# Antibody swaps against a DUF370 protein

The target is a DUF370 domain-containing protein from Eubacteriales.

Target sequence: MILHIGAREMVFLKDIVAIIRYEGLSQSKDGKSYLGELKAQNHLVDISGGRPSSLVVLKDGRCYLSAISAPTLLHRYEEGGLLDGDEQL

Starting antibody Fv, numbered sequentially along each chain: VH: QVQLVQSGAEVKKPGASVKLSCKASGFTFTNYYMSWVRQAPGQGLEWMGEIDLGSGSTNYAQKFQGRVTITADTSTSTAYMELSSLRSEDTAVYYCARQDAPAVRTENYFILRSGPSWGQGTLVTVSS VL: DIQMTQSPSSLSASVGDKVTITCHASQGIIIILAWYQQKPGKAPKPLIYAASNLESGVPSRFSGGGSGADYTLTISSLQPEDFATYYCQQDLRLPLTFGQGTKVEIK

A model of the two together, with the target as the first chain:
């Protein structure tokens, strides 16, 4: 089963470690430190078009900044993912 | 009920190989990863690698790369771990462990894995 | 690889004592940390996931905390069945790594 995370990127559900609200992450000391480490390691892939809403954390260390909100991605995750689809309203 | 039942104890000589089994029940086998973790006598836990039980894709810890082979048979719901070129320091209890389902939501963090289900362990003794 | 360092390596305590075990990660792990209890001859038993969430059936005297790179396991009033070895584990990225363990012994 796969999850569409924006910009035609798809990931397997079982490979997802966490889905995090970008606002909360970017405003906390620990979140800023983590984002800085991801950038320094070249593990952060921005697919948000400069408007990040969520961070999708994968088990291999890659992270995607997505324009899709964390609640929307979590809802898709709980429904077993989507093959192709629009964001929910 | 999730159950992971491992094969019995093995005694091997240096240079031999061992293949251990982990038979699963109580869940949809192909939806999960299975990890193998070992523990030498009096020592801590050491993650060896994992398999995607659906695709057969594996990830190995660098220390074991080239000596470990993890496989699965979906028709029997059984995972296997084979360790080659055995040495005395490979004497350990070997565990299989299944990654568990998504677990916690907070205001900002949706952490999507909880602690694993463990097999009972298999002792492998390597001695001359 | 993310290195996990526990402190102390061992401790002696009496029934009723408060016990605190710390775990340090070599980089931030954003609360994606587990704690395990292990008794001799037994498989590890999951205690805590996501730094602070008790596994099903785990007594409320166990608690976890921390953030970033530094985490704690606390047993508020040690019971006879709590004498065991405790391990932390990061579950953020491969390879998964454990702390070296903390043996809690009866005084």
């Amino acid at each position: 089963m796969i999850l569409h995370i924006g910009a035609r990127e798809m990931v397997f559900l079982k490979d997802i470690v966490a889905i995090i609200r970008y606002e909360g992450l970017s405003q906390s000391k620990d979140g800023k430190s983590y984002l800085g480490e991801l950038k320094a390691q070249n593990h952060l892939v921005d697919i948000s078009g400069g408007r990040p809403s969520s961070l999708v954390v994968l088990k291999d260390g890659r992270c995607y900044l997505s324009a899709i909100s964390a609640p929307t991605l979590l809802h898709r995750y709980e429904e077993g993912g989507l093959l192709d689809g629009d964001e929910q309203l | 009920q999730v159950q992971l039942v491992q094969s019995g104890a093995e005694v091997k000589k240096p240079g031999a190989s061992v293949k251990l089994s982990c038979k699963a029940s109580g869940f949809t086998f192909t939806n999960y990863y299975m990890s193998w973790v070992r523990q030498a006598p009096g020592q801590g836990l050491e993650w060896m690698g994992e398999i995607d039980l659906g695709s057969g894709s594996t990830n190995y810890a660098q220390k074991f790369q080239g000596r470990v082979t993890i496989t699965a048979d979906t028709s029997t719901s059984t995972a296997y771990m084979e360790l080659s070129s055995l040495r005395s320091e490979d004497t350990a209890v070997y565990y299989c462990a299944r990654q568990d389902a998504p677990a916690v939501r907070t205001e900002n963090y949706f952490i999507l894995r909880s602690g694993p289900s463990w097999g009972q362990g298999t002792l492998v003794t390597v001695s001359s | 690889d993310i290195q996990m360092t526990q402190s102390p390596s061992s401790l002696s305590a009496s029934v009723g004592d408060k016990v605190t075990i710390t775990c340090h990660a070599s980089q931030g792990i954003i609360i994606i940390l587990a704690w395990y209890q292990q008794k001799p001859g037994k498989a590890p038993k999951p205690l805590i996931y996501a730094a602070s969430n008790l596994e099903s059936g785990v007594p409320s005297r166990f608690s976890g905390g921390g953030s970033g790179a530094d985490y704690t396991l606390t047993i508020s009033s040690l019971q006879p069945e709590d004498f065991a070895t405790y391990y932390c584990q990061q579950d953020l990225r491969l390879p998964l790594t454990f702390g070296q363990g903390t043996k809690v012994e009866i005084k």

All structures and outcomes here come from computation, and none from experiment.

## Heavy loops and the target strand

Design 1 combines heavy N31K, G54E and F110Y. Asn31 and Gly54 only graze target Lys14. Phe110, in CDR-H3, pairs its backbone with target Ile19 and rests against Ile19, Ala70 and Leu74. The design scores above the start and becomes the incumbent. Lys31 stays peripheral, Glu54 forms a salt bridge with Lys14, and Tyr110 keeps the old contacts while reaching Arg21 and Pro71. Either the charge pairing or the wider ring contact could explain the gain.

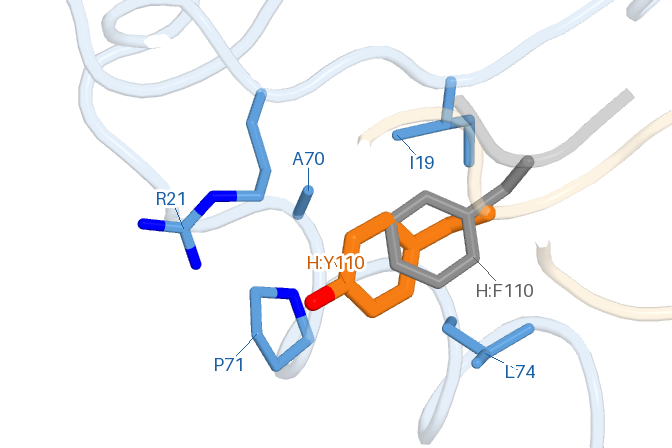
Heavy F110Y beside target Ile19, Arg21, Ala70, Pro71 and Leu74, with the old side chain gray, the new one orange and the target blue. Only one of the repeated predictions is pictured each time, with dashes for its possible hydrogen bonds; a bond that most other predictions lack is treated as absent in the text.

Design 2 makes heavy I111S and L112F. Ile111 lies against target Ile19, Leu74 and Tyr77, while Leu112 brushes Val17 and Ala18. It comes out behind in the prediction. Ser111 contacts Ile19, including through the backbone, but misses Leu74 and Tyr77, and Phe112 meets Ala18. Backbone bonds from heavy Asn108 to target Arg21 and from light Leu94 to target Lys59 disappear. A small polar serine probably covers this hydrophobic patch poorly.

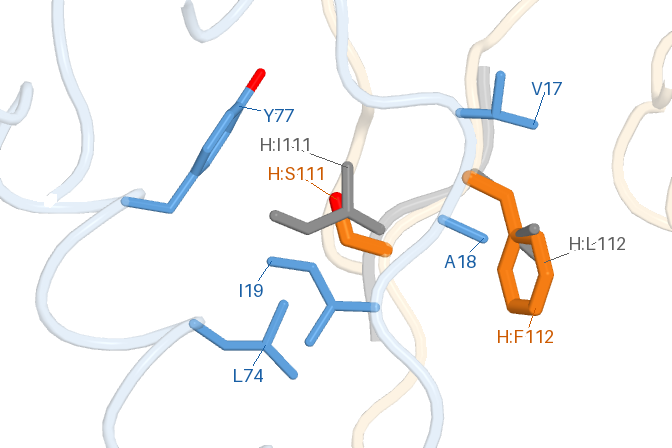
Heavy I111S and L112F with target Val17, Ala18, Ile19, Leu74 and Tyr77.

## Light loops and CDR-H3

Design 3 tries light G28V and R93E. Gly28 skims target Tyr34 and Glu37, and Arg93 hydrogen-bonds to Gln41. The prediction is about level, so the incumbent stays. Val28 leans on Asp30 and Tyr34, while Glu93 trades the hydrogen bond for contact with Gly61. Gains and losses may cancel.

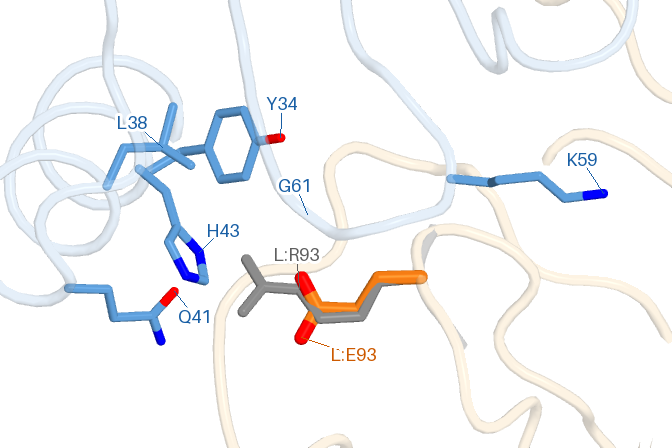
Light R93E near target Tyr34, Leu38, Gln41, His43, Lys59 and Gly61.

In design 4, heavy L112Q replaces the leucine brushing target Val17 and Ala18, and light I32L replaces an isoleucine seated against Val17. The result scores far below the incumbent. Gln112 hardly reaches Val17, and Leu32 has only glancing contact with Val17 and Ala18. Looser hydrophobic cover of the strand may contribute, though these modest changes do not fully explain the drop.

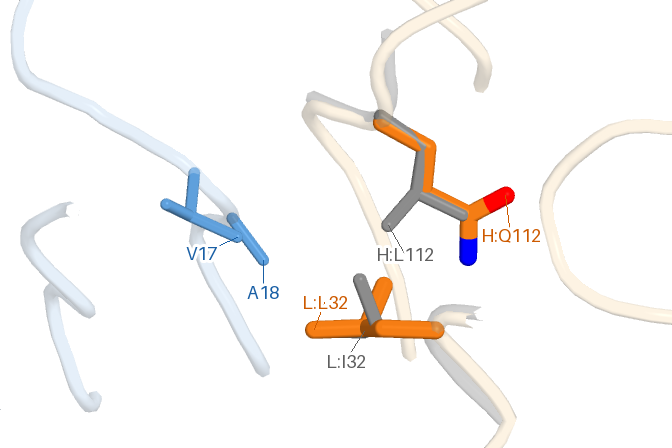
Heavy L112Q and light I32L beside target Val17 and Ala18.

Design 5 joins heavy Y32G with light R93K and L94F. Tyr32 grazes target Lys14, Arg93 bonds to Gln41, and Leu94 lies against Lys59 and pairs backbones with it. This design is predicted to bind far worse. The complex cannot be placed reliably, so no contacts point to a particular swap.

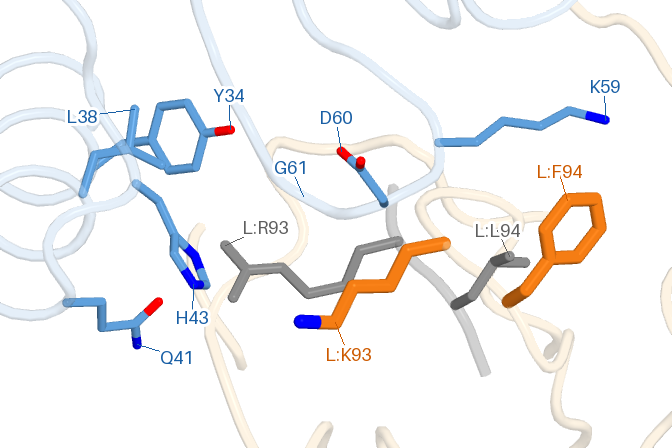
Light R93K and L94F with target Tyr34, Leu38, Gln41, His43, Lys59, Asp60 and Gly61.

Design 6 carries heavy K31D and N108W with light I30F. Lys31 sits at the fringe of target Lys14, Asn108 meets Arg21 through packing and a backbone bond, and Ile30 rests on Tyr34. It falls far behind in the prediction. Asp31 remains marginal, Trp108 adds Ile20, Gly24 and Leu25, and Phe30 adds Leu25, Asp30 and Gly31. However, light Ser67 and Gly68 lose their hydrogen bonds to target Asp30, and heavy Asp52 nears the like-charged target Asp15. The bulky rings may shift the antibody out of position.

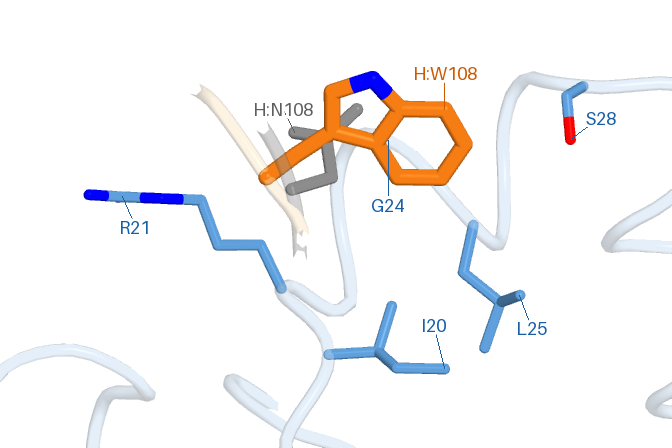
Heavy N108W among target Ile20, Arg21, Gly24, Leu25 and Ser28.

Design 7 pairs heavy E107D with light L94F. Glu107 has slight contact with target Arg21, and Leu94 holds Lys59 by backbone and side chain. The pair scores far below the incumbent. Asp107 makes a backbone hydrogen bond to Arg21, but Phe94 touches Lys59 without the backbone pairing, and heavy Asp52 again approaches target Asp15. The ring may be too large for that pairing to form.

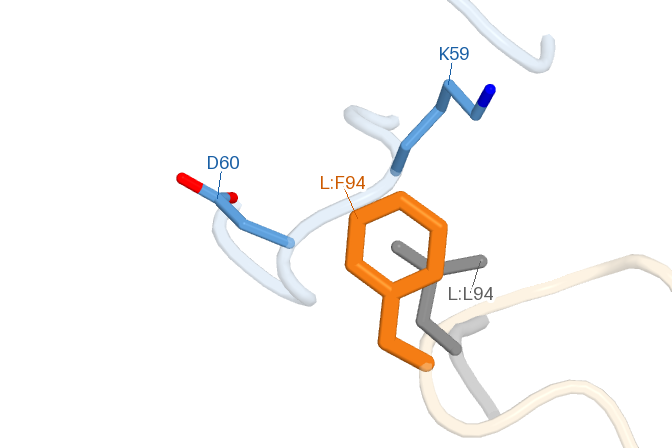
Light L94F beside target Lys59 and Asp60.

Design 8 introduces heavy Y110R and light I32K. Tyr110 spans target Ile19, Arg21, Ala70, Pro71 and Leu74, and Ile32 covers Val17. Predicted binding is far worse, and the model finds no dependable arrangement of the complex. Putting positive charges against largely nonpolar surfaces is a plausible cause.

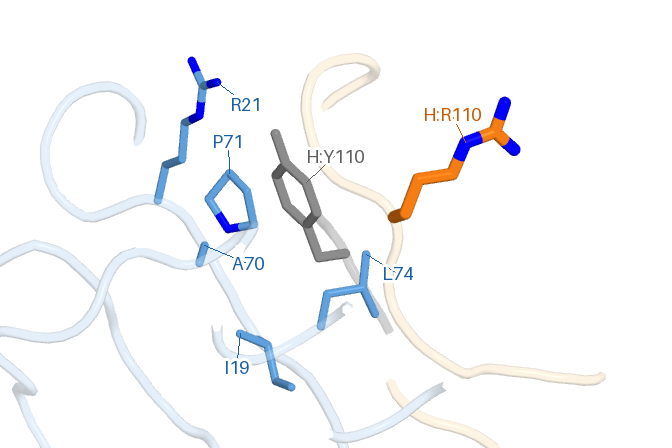
Heavy Y110R with target Ile19, Arg21, Ala70, Pro71 and Leu74.

## The target helix and Lys59

Design 9 makes heavy A103I and Y109I with light L94T. Ala103 has no lasting target contact, Tyr109 rests on target Ile20, and Leu94 holds Lys59. It comes out ahead in the prediction, and these swaps carry forward. Ile103 reaches Leu74, Tyr77 and Glu78 on the helix, Ile109 covers Ala18 and Ile20, and Thr94 retains the backbone pairing. Light Gly28 also gains a backbone bond to target Glu37, and light Arg93 one from its side of CDR-L3 to His43. Fuller hydrophobic cover and a compact residue at 94 may both help.

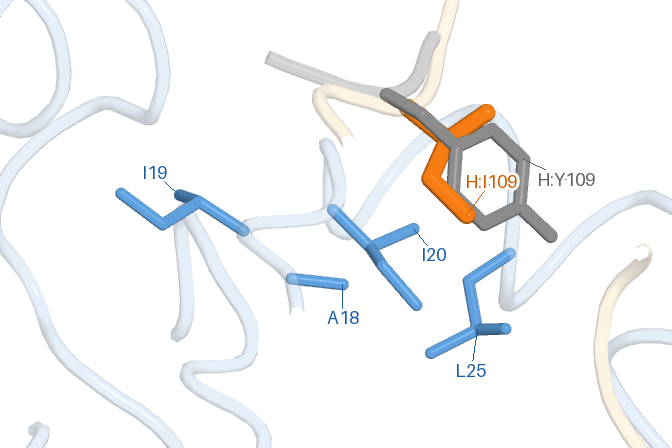
Heavy Y109I beside target Ala18, Ile19, Ile20 and Leu25.

Design 10 combines heavy A101I, at a position with no regular target contact, and light T94L, at the backbone pairing with target Lys59. It scores below the incumbent. Ile101 only skims Tyr77. Leu94 keeps the pairing and adds packing, but light Arg93 loses its bond to target His43. This fits a preference for a small residue at 94, though Ile101 could also be responsible.

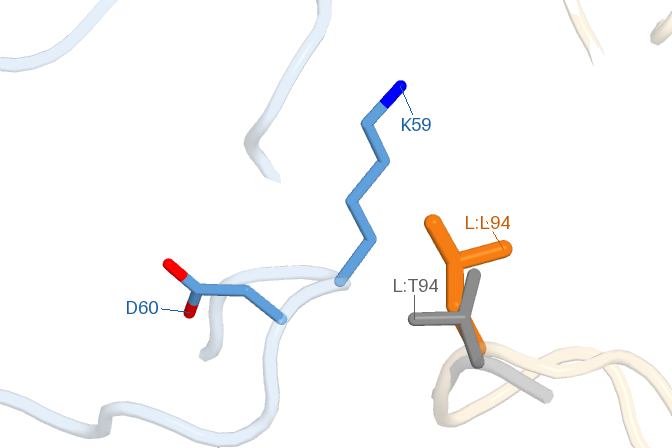
Light T94L beside target Lys59 and Asp60.

## Around CDR-H1, CDR-H3 and CDR-L3

Design 11 tests heavy Y32R and P116Y. Tyr32 grazes target Lys14, and Pro116 has no consistent target contact. The design is predicted to bind better and becomes the incumbent. Arg32 forms a salt bridge with Glu87 near the target's C-terminus, while Tyr116 stays off the interface. The bridge may help, or Tyr116 may act indirectly on the loop.

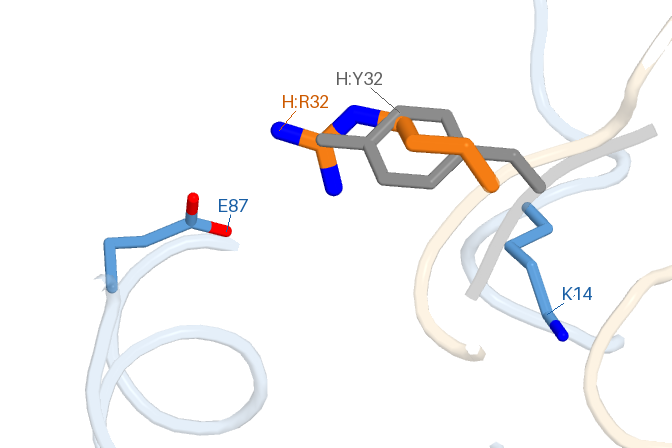
Heavy Y32R with target Lys14 and Glu87.

Design 12 makes heavy R32Y, replacing the partner of target Glu87, and light D91Y, replacing an aspartate at the edge of Val17. It scores above the incumbent and takes its place. Tyr32 again grazes Lys14, so the salt bridge is dispensable. Tyr91 scarcely meets Val17, but heavy Ile103 is now modelled against target Glu78, and light Leu92 against Tyr34. Removing a charge beside a hydrophobic surface may help, although the direct contacts explain little.

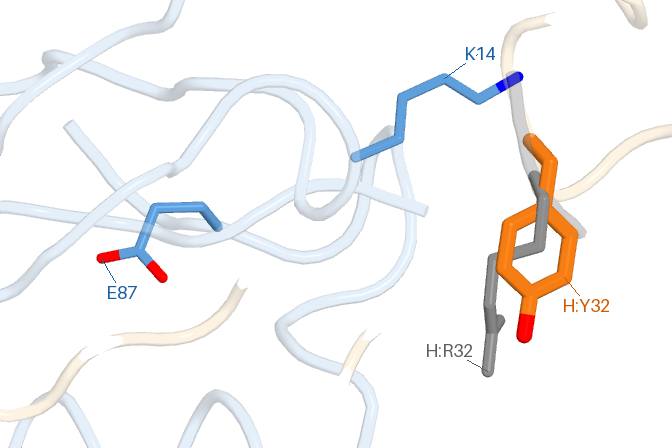
Heavy R32Y with target Lys14 and Glu87.

Design 13 brings heavy E50I, I103V and L112H. Glu50 forms a salt bridge with target Lys59, and Ile103 covers Leu74, Tyr77 and Glu78. In this incumbent, Leu112 nestles among Ile16, Ile19 and Tyr77 and pairs backbones with Val17. The design lands far behind in the prediction. Ile50 loses the bridge, and Val103 loses the helix. His112 keeps the pairing and hydrogen-bonds to Ile16 and Tyr77, but leaves Ile19. The new polar bonds apparently cannot repay the lost charge pairing and hydrophobic contact.

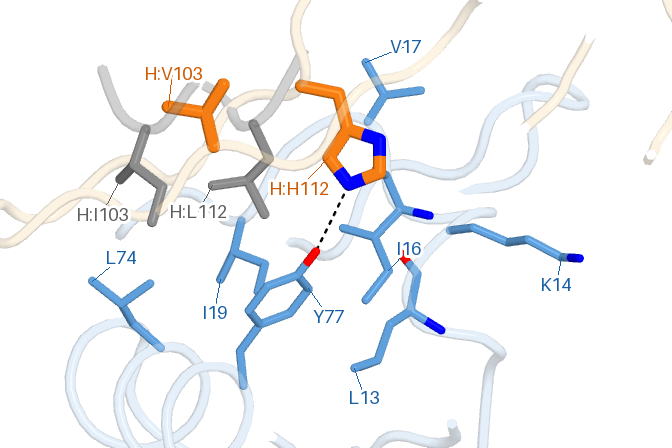
Heavy L112H and I103V with target Leu13, Lys14, Ile16, Val17, Ile19, Leu74 and Tyr77.

Design 14 tries heavy Y33D and E107P. Tyr33 lies against target Lys14 and Lys59 and hydrogen-bonds to Asp15, while Glu107 makes a backbone bond to Arg21. It scores about the same, and the incumbent remains. Asp33 forms a salt bridge with Lys59, perhaps offsetting the lost ring contacts, and Pro107 preserves the bond to Arg21.

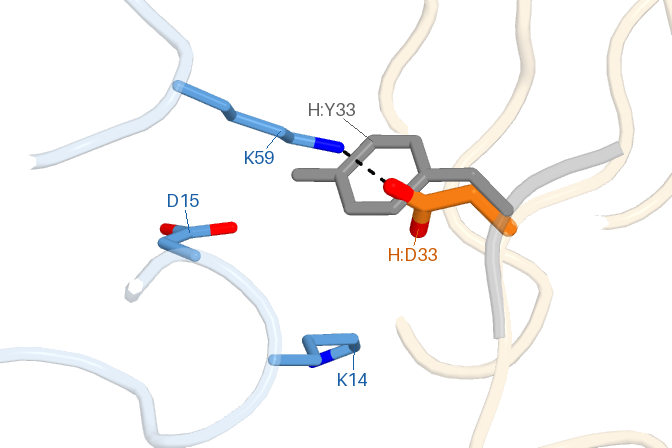
Heavy Y33D near target Lys14, Asp15 and Lys59.

Design 15 applies heavy Y32Q, where tyrosine grazes target Lys14, and E107D, at the backbone bond to Arg21. Predicted binding is essentially unchanged, and neither swap is kept. Both contacts persist. This tolerance of Asp107 suggests that light L94F drove the drop in design 7, although the backgrounds differ.

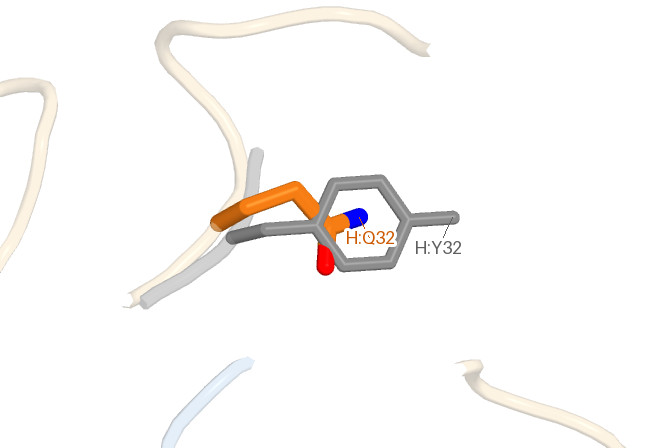
Heavy Y32Q, with no target residue close enough to be drawn.

## What the target wants

Design 12 is the overall best, with a confidently modelled interface and far better predicted binding than the start. It carries heavy N31K, G54E, A103I, Y109I, F110Y and P116Y, plus light D91Y and L94T.

Final sequences: VH: QVQLVQSGAEVKKPGASVKLSCKASGFTFTKYYMSWVRQAPGQGLEWMGEIDLESGSTNYAQKFQGRVTITADTSTSTAYMELSSLRSEDTAVYYCARQDAPIVRTENIYILRSGYSWGQGTLVTVSS VL: DIQMTQSPSSLSASVGDKVTITCHASQGIIIILAWYQQKPGKAPKPLIYAASNLESGVPSRFSGGGSGADYTLTISSLQPEDFATYYCQQYLRTPLTFGQGTKVEIK

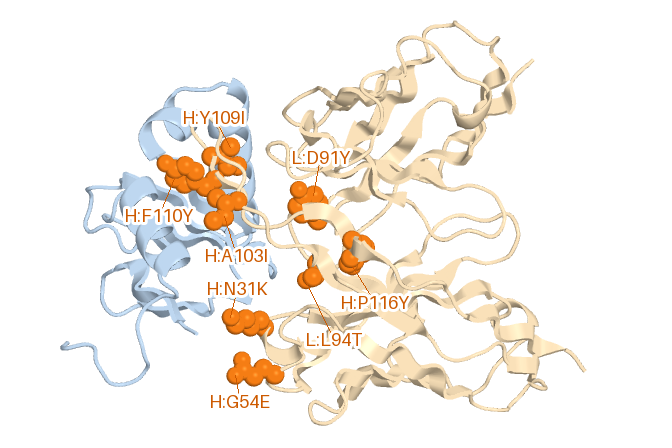
The final complex, with the target pale blue, the binder pale orange and side chains that differ from the start as orange spheres.

The predictions favor a CDR-H3 whose heavy residues 108, 110 and 112 pair backbones with target Arg21, Ile19 and Val17. Hydrophobic side chains suit this strand and the nearby helix: heavy Ile103, Ile109, Ile111 and Leu112, the aromatic heavy Tyr110, and light Ile32. Around them, acidic heavy Glu50, Asp52 and Glu54 meet target Lys59 and Lys14, heavy Arg105 meets Glu78, and a compact light Thr94 pairs with the Lys59 backbone. Heavy 107 accepts varied side chains, and heavy 32 accepts tyrosine, arginine or glutamine.

The predictions disfavor designs that put polar or charged residues on the hydrophobic patch, remove heavy Glu50, or add large rings at heavy 108 and 112 or light 30 and 94. Because every swap came with others, these preferences at individual positions remain inferences.